# Designing a minibinder for a bacterial 8-oxo-dGTP diphosphatase

The target is a bacterial 8-oxo-dGTP diphosphatase: MTGTTIKAPLAVCAAVIEKEGKVLLTQRPHGKQQGGFWEFPGGKIDPGESPHQSLKRELSEELAIEIEIDSLLETVYYHYDWGSVLIIAYLCRWTAGELAHIEVADHAWATPEQFSGYHILPADQPILDRLRSRYSEKSTKMNRKREKEMSQSTS

The starting binder is: DDEDEQIIDRFLEKDDQFFFVLKQLIKELEEEFKKNKGNGEDKSEISRRAEKLLDIILALTKTQGEVNKEEVEALIRIIRKYLDELR

Structure prediction before any mutation:
Amino acid sequence: MTGTTIKAPLAVCAAVIEKEGKVLLTQRPHGKQQGGFWEFPGGKIDPGESPHQSLKRELSEELAIEIEIDSLLETVYYHYDWGSVLIIAYLCRWTAGELAHIEVADHAWATPEQFSGYHILPADQPILDRLRSRYSEKSTKMNRKREKEMSQSTS
Amino acid sequence: DDEDEQIIDRFLEKDDQFFFVLKQLIKELEEEFKKNKGNGEDKSEISRRAEKLLDIILALTKTQGEVNKEEVEALIRIIRKYLDELR
Repeated sequence: MTGTTIKAPLAVCAAVIEKEGKVLLTQRPHGKQQGGFWEFPGGKIDPGESPHQSLKRELSEELAIEIEIDSLLETVYYHYDWGSVLIIAYLCRWTAGELAHIEVADHAWATPEQFSGYHILPADQPILDRLRSRYSEKSTKMNRKREKEMSQSTS
Repeated sequence: DDEDEQIIDRFLEKDDQFFFVLKQLIKELEEEFKKNKGNGEDKSEISRRAEKLLDIILALTKTQGEVNKEEVEALIRIIRKYLDELR
């Protein structure tokens, strides 16, 4: 008991890659713990790496693609029996490379309406919830702009 | 406040990977705040990100036990300052 200390959370990065109104999900390799579950690509942040450096490395290793990181989307503080995890999710764009399944079993491009069709890791659920909210907000803003522009152009 | 920023700098310069990552996140939030000050569309998103960071830091004070309270309180004050300026 005296040797047990509370450790800082494990830092993990995740990439939310948007393309044509969809986001990239990847499937964990079969035969691994929680194999077949779906998640956002990413992984542990190595010592001395920034979150941006980690994401670029992980996407190259898992999928053979290059990304540009746009902005912080969401942070998730998740508790497991063995410790805590801080997941840092960024909005990203695929900029180069041909997607290959190097360290994943499969991939899918999904809209927020399609998320319920995937067995997604529980720790990623808050990211899914944020995306549902974000896409709803974007749709509402675009509708208001169109209505405003139509009103102004009918004069 | 300058004193709070000095305390935060000492806290964030620890070798701990987690605190290095926190420094990066706070820096990104600060940059977003400066970039989008006065832009109504981005204020709610910046506020939400700041509130999430505040929640994480507060959770650390409840579950960690060995967190330096002075450094955590300085982090809280800086984030709350950003939230107040967004109102």

All structures and effects described here come from computation, and none was measured by experiment.

## Helices 2 and 3 against the target's strands

Round 1. The binder's E28 hydrogen-bonds to the target's H52 and Y90. Its R48 forms a salt bridge with E74, hydrogen-bonds to the backbone of L73 and lies against R130. What follows from swapping E to D at position 28 and R to K at position 48?

Prediction: The pair is computed to be unfavorable, and the starting sequence remains the working design. The complex cannot be modelled reliably, so the new contacts are unknown. Both swaps keep the charge but shorten the reach, and this round cannot separate their effects.

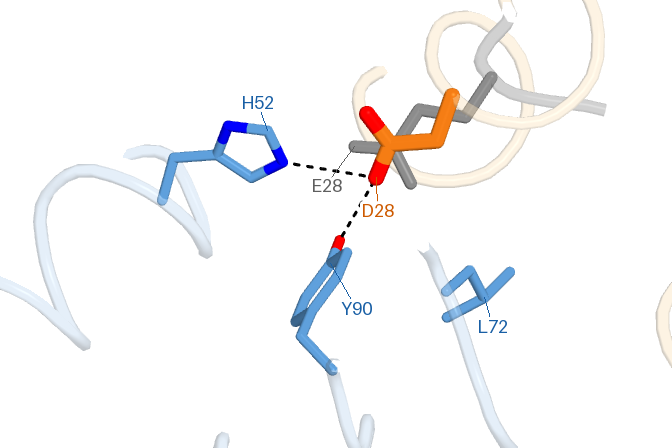
The swap of E to D at position 28 near the target's H52, L72 and Y90, with the old side chain gray, the new one orange and target residues blue. Only one of the repeated predictions is pictured each time, with dashes for its possible hydrogen bonds; the description keeps to bonds found in a majority of the models.

Round 2. On helix 2, the binder's F18 rests against the target's A8, P9 and L86. How does F to I at position 18 fare?

Prediction: The swap is predicted to strengthen binding and enters the working design. I18 keeps P9 and L86 and trades A8 for A11. A compact, branched side chain probably fits this nonpolar patch better than a broad ring.

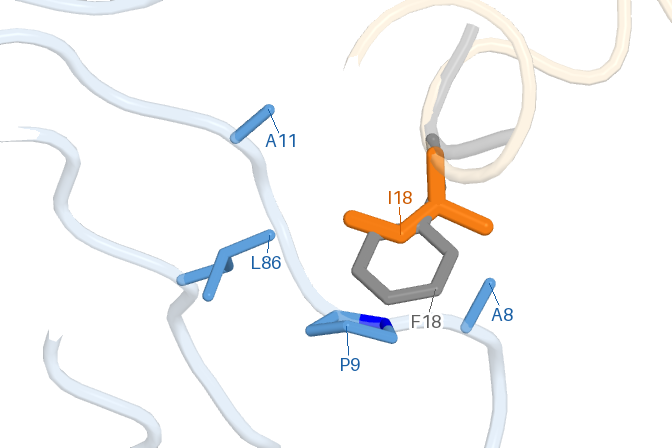
F to I at position 18, with the target's A8, P9, A11 and L86.

Round 3. The binder's R48, on helix 3, engages the target's L73 and E74 while sitting close to the like charge of R130. What does R to E at position 48 do?

Prediction: Predicted affinity is lower, so R48 stays. E48 forms a salt bridge with R130 but gives up both the E74 bridge and the hydrogen bond to the L73 backbone. Those links seem to be worth more than relieving the repulsion between arginines.

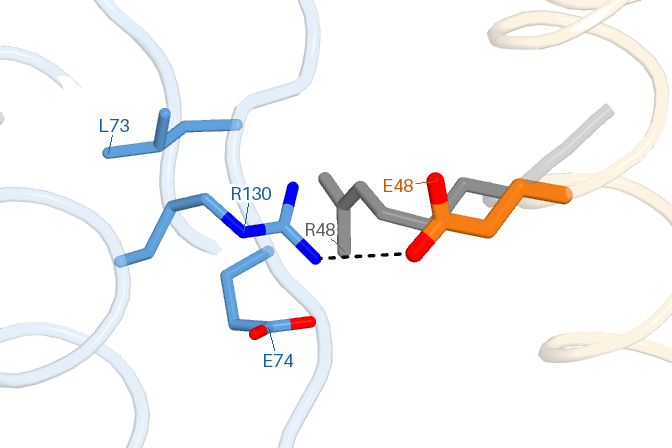
R to E at position 48, with the target's L73, E74 and R130.

Round 4. In the binder, Q17 hydrogen-bonds to the backbone of the target's I45, L25 touches I88, and T63 touches I6 and hydrogen-bonds to Y77. What comes of Q to F at position 17, L to V at position 25 and T to E at position 63?

Prediction: This variant is expected to be a stronger binder, and all three swaps carry forward. F17 lies across the target's loop at I45, D46 and P47, and V25 meets both L72 and I88. E63 hydrogen-bonds to Y77 and H79 and pairs its backbone with that of I6. The binder's L22 and L53 also come into contact with L86 and T75, respectively. Closer nonpolar packing and added hydrogen bonds may both help, but no single swap can take the credit.

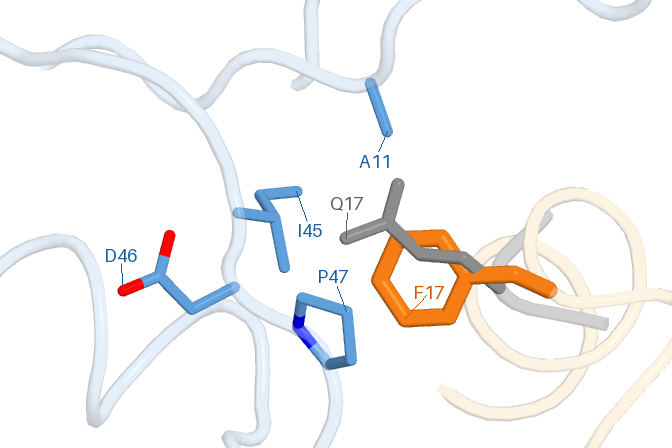
Q to F at position 17, with the target's A11, I45, D46 and P47.

Round 5. The binder's L53 sits against the target's T75. What is the effect of L to F at position 53?

Prediction: Predicted affinity is about the same, and the working design keeps L53. The ring still meets T75. Helix 3 gains contacts with L73 and V76, while the binder's I18, L22 and V25 each lose a partner, so the changes may cancel.

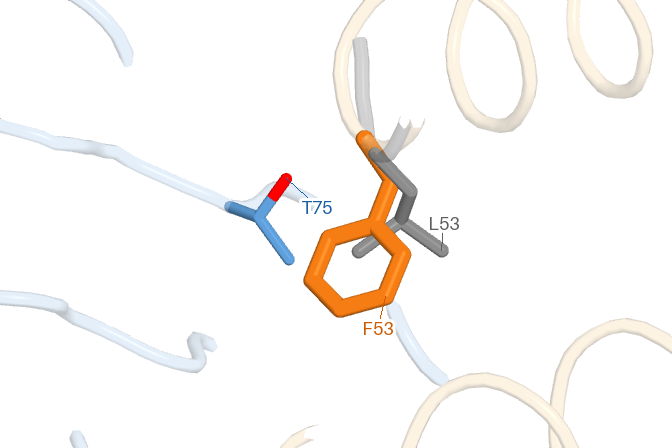
L to F at position 53, with the target's T75.

## Charged positions on helix 3 and the core of helix 2

Round 6. The binder's E41 forms a salt bridge with the target's K141. Its R48 and K52 both pair with E74, and hydrogen-bond to the backbones of L73 and T75, respectively. What happens with E to Y at position 41, R to F at position 48 and K to N at position 52?

Prediction: Together they are predicted to weaken binding and are dropped. Y41 has no lasting partner, and F48 only leans on R130. N52 hydrogen-bonds to E74 and T75 but carries no charge. Losing the salt bridges at these positions is a likely cause, though each swap's share is unknown.

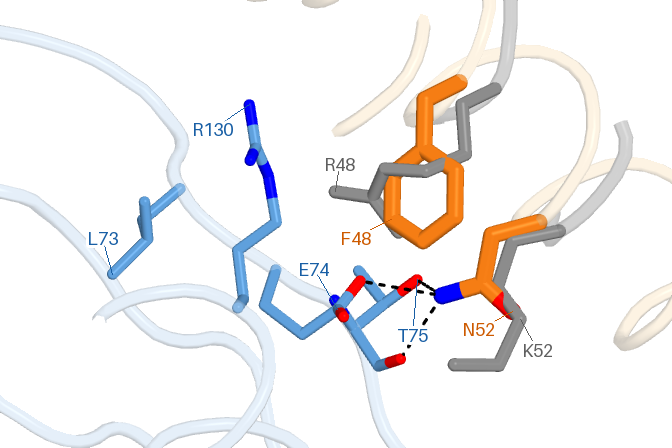
K to N at position 52 and R to F at position 48, with the target's L73, E74, T75 and R130.

Round 7. The binder's L22 touches the target's L86, V25 touches L72 and I88, and E41 pairs with K141. How does the design respond to L to N at position 22, V to L at position 25 and E to P at position 41?

Prediction: A much weaker binder is expected, and the working design is unchanged. L25 keeps the valine's partners, but N22 and P41 make no persistent contact, and the binder's I18 slips off A11. A polar amide suits a nonpolar patch poorly, while proline removes a charge and can disturb a helix. Either could contribute.

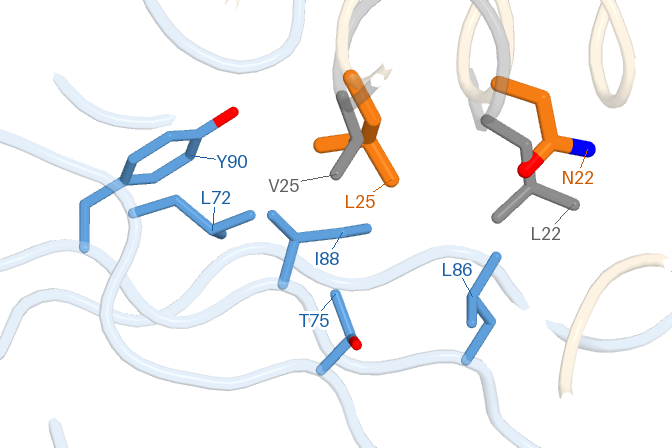
V to L at position 25 and L to N at position 22, with the target's L72, T75, L86, I88 and Y90.

Round 8. Near the binder's E41, which pairs with the target's K141, its R49 rests on L72 and hydrogen-bonds to that residue's backbone. What about E to D at position 41 and R to K at position 49?

Prediction: The pair is computed to be favorable, and both swaps join the working design. D41 and K49 keep the charges and partners of the residues they replace, so the contacts do not explain the gain or show which swap supplies it.

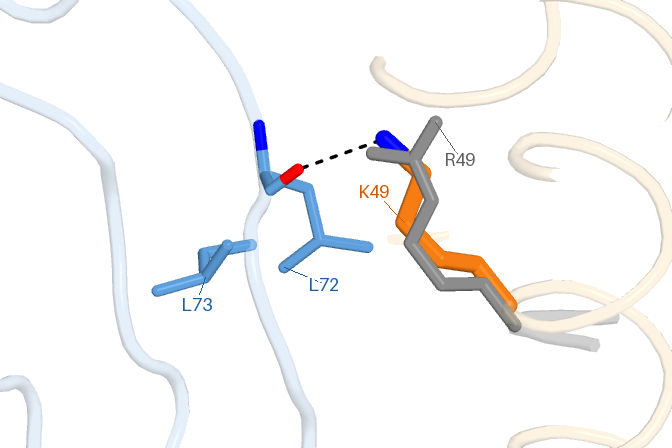
R to K at position 49, with the target's L72 and L73.

Round 9. The binder's L22 contacts the target's L86. What results from L to S at position 22 alone?

Prediction: Predicted affinity is far lower, so L22 is retained. S22 holds no contact with the target. The binder's I18 also loses A11 and L86, and F17 loses P47. Leucine here appears to support the surrounding nonpolar cluster, which would also fit the result with asparagine in round 7.

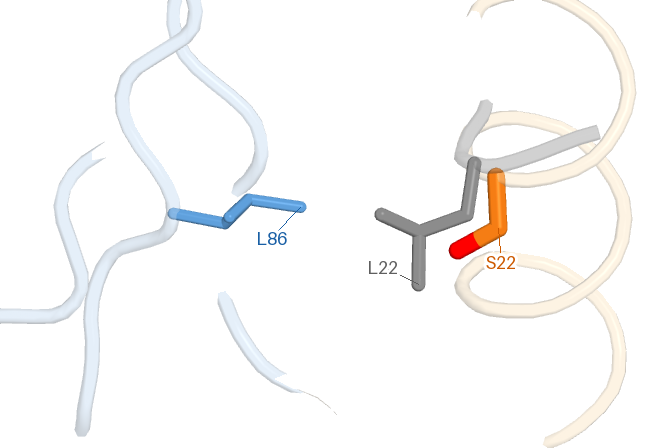
L to S at position 22, with the target's L86.

## The far end of helix 2 and the rim

Round 10. The binder's E28 hydrogen-bonds to the target's H52 and Y90, while D15 in a loop and N36 on helix 2 have no regular partners. How do D to L at position 15, E to D at position 28 and N to W at position 36 play out?

Prediction: The set is computed to be roughly neutral and is not kept. D28 preserves the hydrogen bonds, L15 only grazes A8, and W36 stays clear of the target. The binder's F11 gains contact with I6, K7 and A8, perhaps offset by I18 losing L86 and Q64 losing its bond to I6.

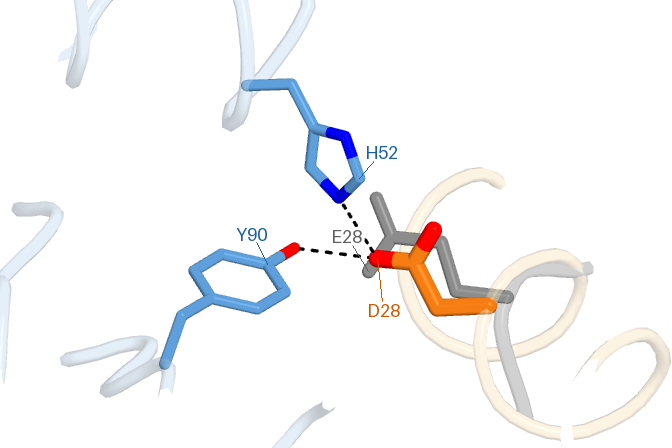
E to D at position 28, with the target's H52 and Y90.

Round 11. The binder's D9, on helix 1, makes no stable contact, E28 engages the target's H52 and Y90, and E32 hydrogen-bonds to the backbone of L72. What follows from D to A at position 9, E to D at position 28 and E to M at position 32?

Prediction: Little changes in predicted affinity, and the working design stands. A9 remains out of contact and D28 keeps its partners. M32 lies against S71 and L72, while the binder's R48 and K49 lose their hydrogen bonds to the target's backbone. New packing may roughly balance the lost bonds.

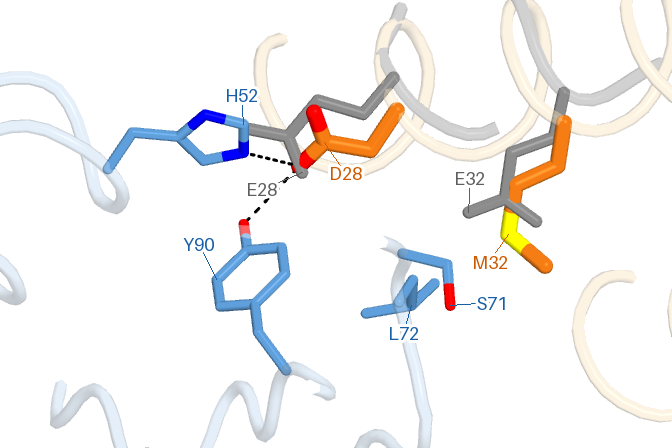
E to D at position 28 and E to M at position 32, with the target's H52, S71, L72 and Y90.

Round 12. The binder's E28 both touches and hydrogen-bonds to the target's H52 and Y90. What does E to D at position 28 do by itself?

Prediction: The swap is predicted to leave binding essentially unchanged, and E28 stays. The shorter acid reaches the same partners. This casts suspicion on the lysine at position 48 in round 1, although the binder has changed since then and that swap is not tested alone.

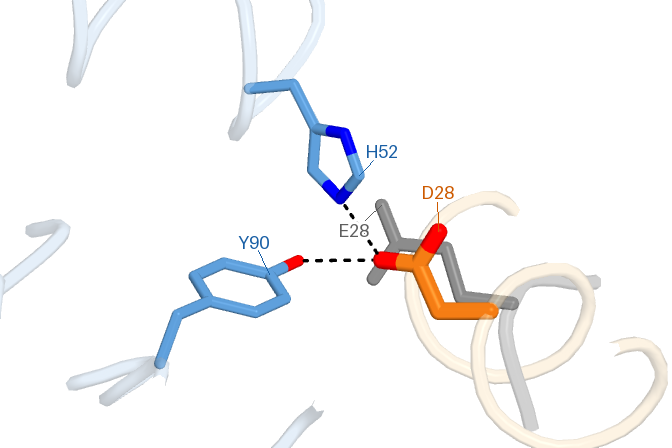
E to D at position 28, with the target's H52 and Y90.

Round 13. The binder's Q24 touches the target's P51, and K52 pairs with E74 and hydrogen-bonds to the backbone of T75. What comes of Q to E at position 24 and K to R at position 52?

Prediction: The variant is expected to bind about as well as the working design and is set aside. E24 still meets P51, and R52 keeps the lysine's bonds while also resting on T75. Similar shape at one position and the same charge at the other probably preserve what matters.

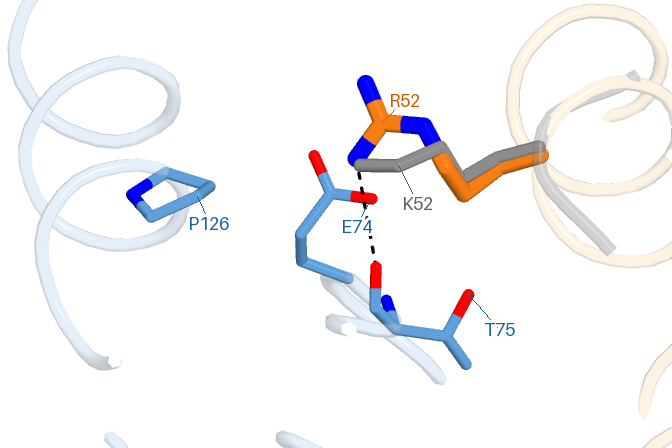
K to R at position 52, with the target's E74, T75 and P126.

Round 14. The binder's N36 has no consistent contact with the target. How does N to W at position 36 fare alone?

Prediction: Predicted affinity holds level, and the swap is not adopted. The binder shifts on the target and its Q64 loses a hydrogen bond to the backbone of I6, but W36 finds no partner. A large ring presumably adds little with nothing to bury against.

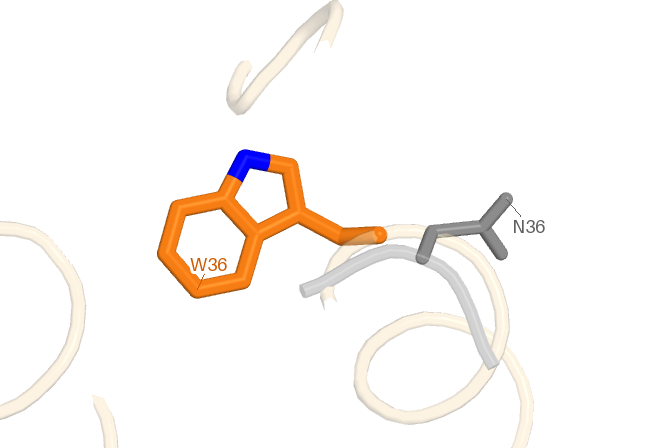
N to W at position 36, with the old binder laid onto the new pose and no target residue close enough to draw.

Round 15. In the working design, F11 on helix 1 does not reliably touch the target. What is the effect of F to R at position 11?

Prediction: The computed effect is negligible, and F11 remains. R11 also lacks a lasting partner, which probably explains why such different chemistry is tolerated.

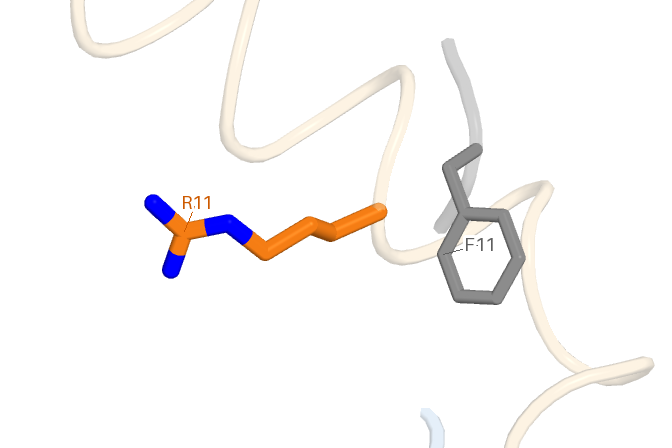
F to R at position 11, with the old binder laid onto the new pose and no target residue close enough to draw.

## The whole interface

The best design carries the swaps from rounds 2, 4 and 8. Its interface is modelled with confidence, and its predicted affinity is far higher than that of the starting binder.

Its sequence is: DDEDEQIIDRFLEKDDFIFFVLKQVIKELEEEFKKNKGNGDDKSEISRKAEKLLDIILALTKEQGEVNKEEVEALIRIIRKYLDELR

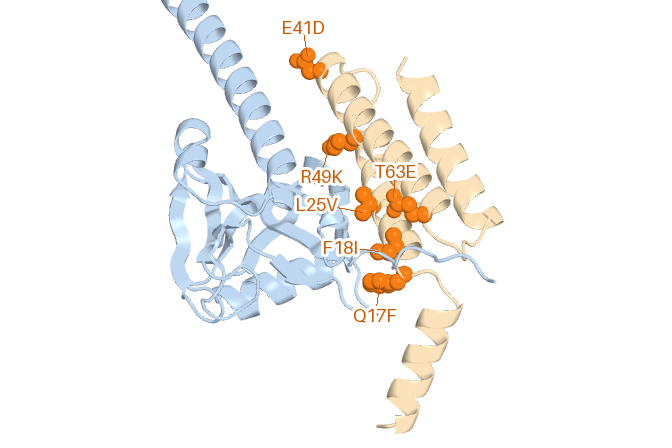
The final complex, with the target pale blue, the binder pale orange and side chains that differ from the start shown as orange spheres.

What does this target want from a binder?

The predictions favor a nonpolar face on helix 2. The binder's F17, I18, V21, L22 and V25 cover the target's P9, A11, I45, P47, L72, L86 and I88. Isoleucine is preferred to phenylalanine at position 18, and leucine at position 22 should not give way to a small polar residue. Further along, either acid at position 28 can hydrogen-bond to H52 and Y90.

On helix 3, the predictions favor matched charges: arginine at position 48 and lysine or arginine at 52 for the target's E74, with acids at 41 and 45 for K141 and R130. Positions 48, 49 and 52 also hydrogen-bond to the target's backbone at L72, L73 and T75. Beyond them, the binder's L53, I56, A59 and L60 supply nonpolar contact around T75 and Y77, and E63 hydrogen-bonds to Y77. F17, V25, E63, D41 and K49 are supported only as parts of combined swaps.

The changes to avoid, by these predictions, are making position 22 polar, reversing the charge at position 48 and stripping several salt bridges from helix 3 at once. The swaps tried away from the contact surface, at positions 11 and 36, bring no computed gain.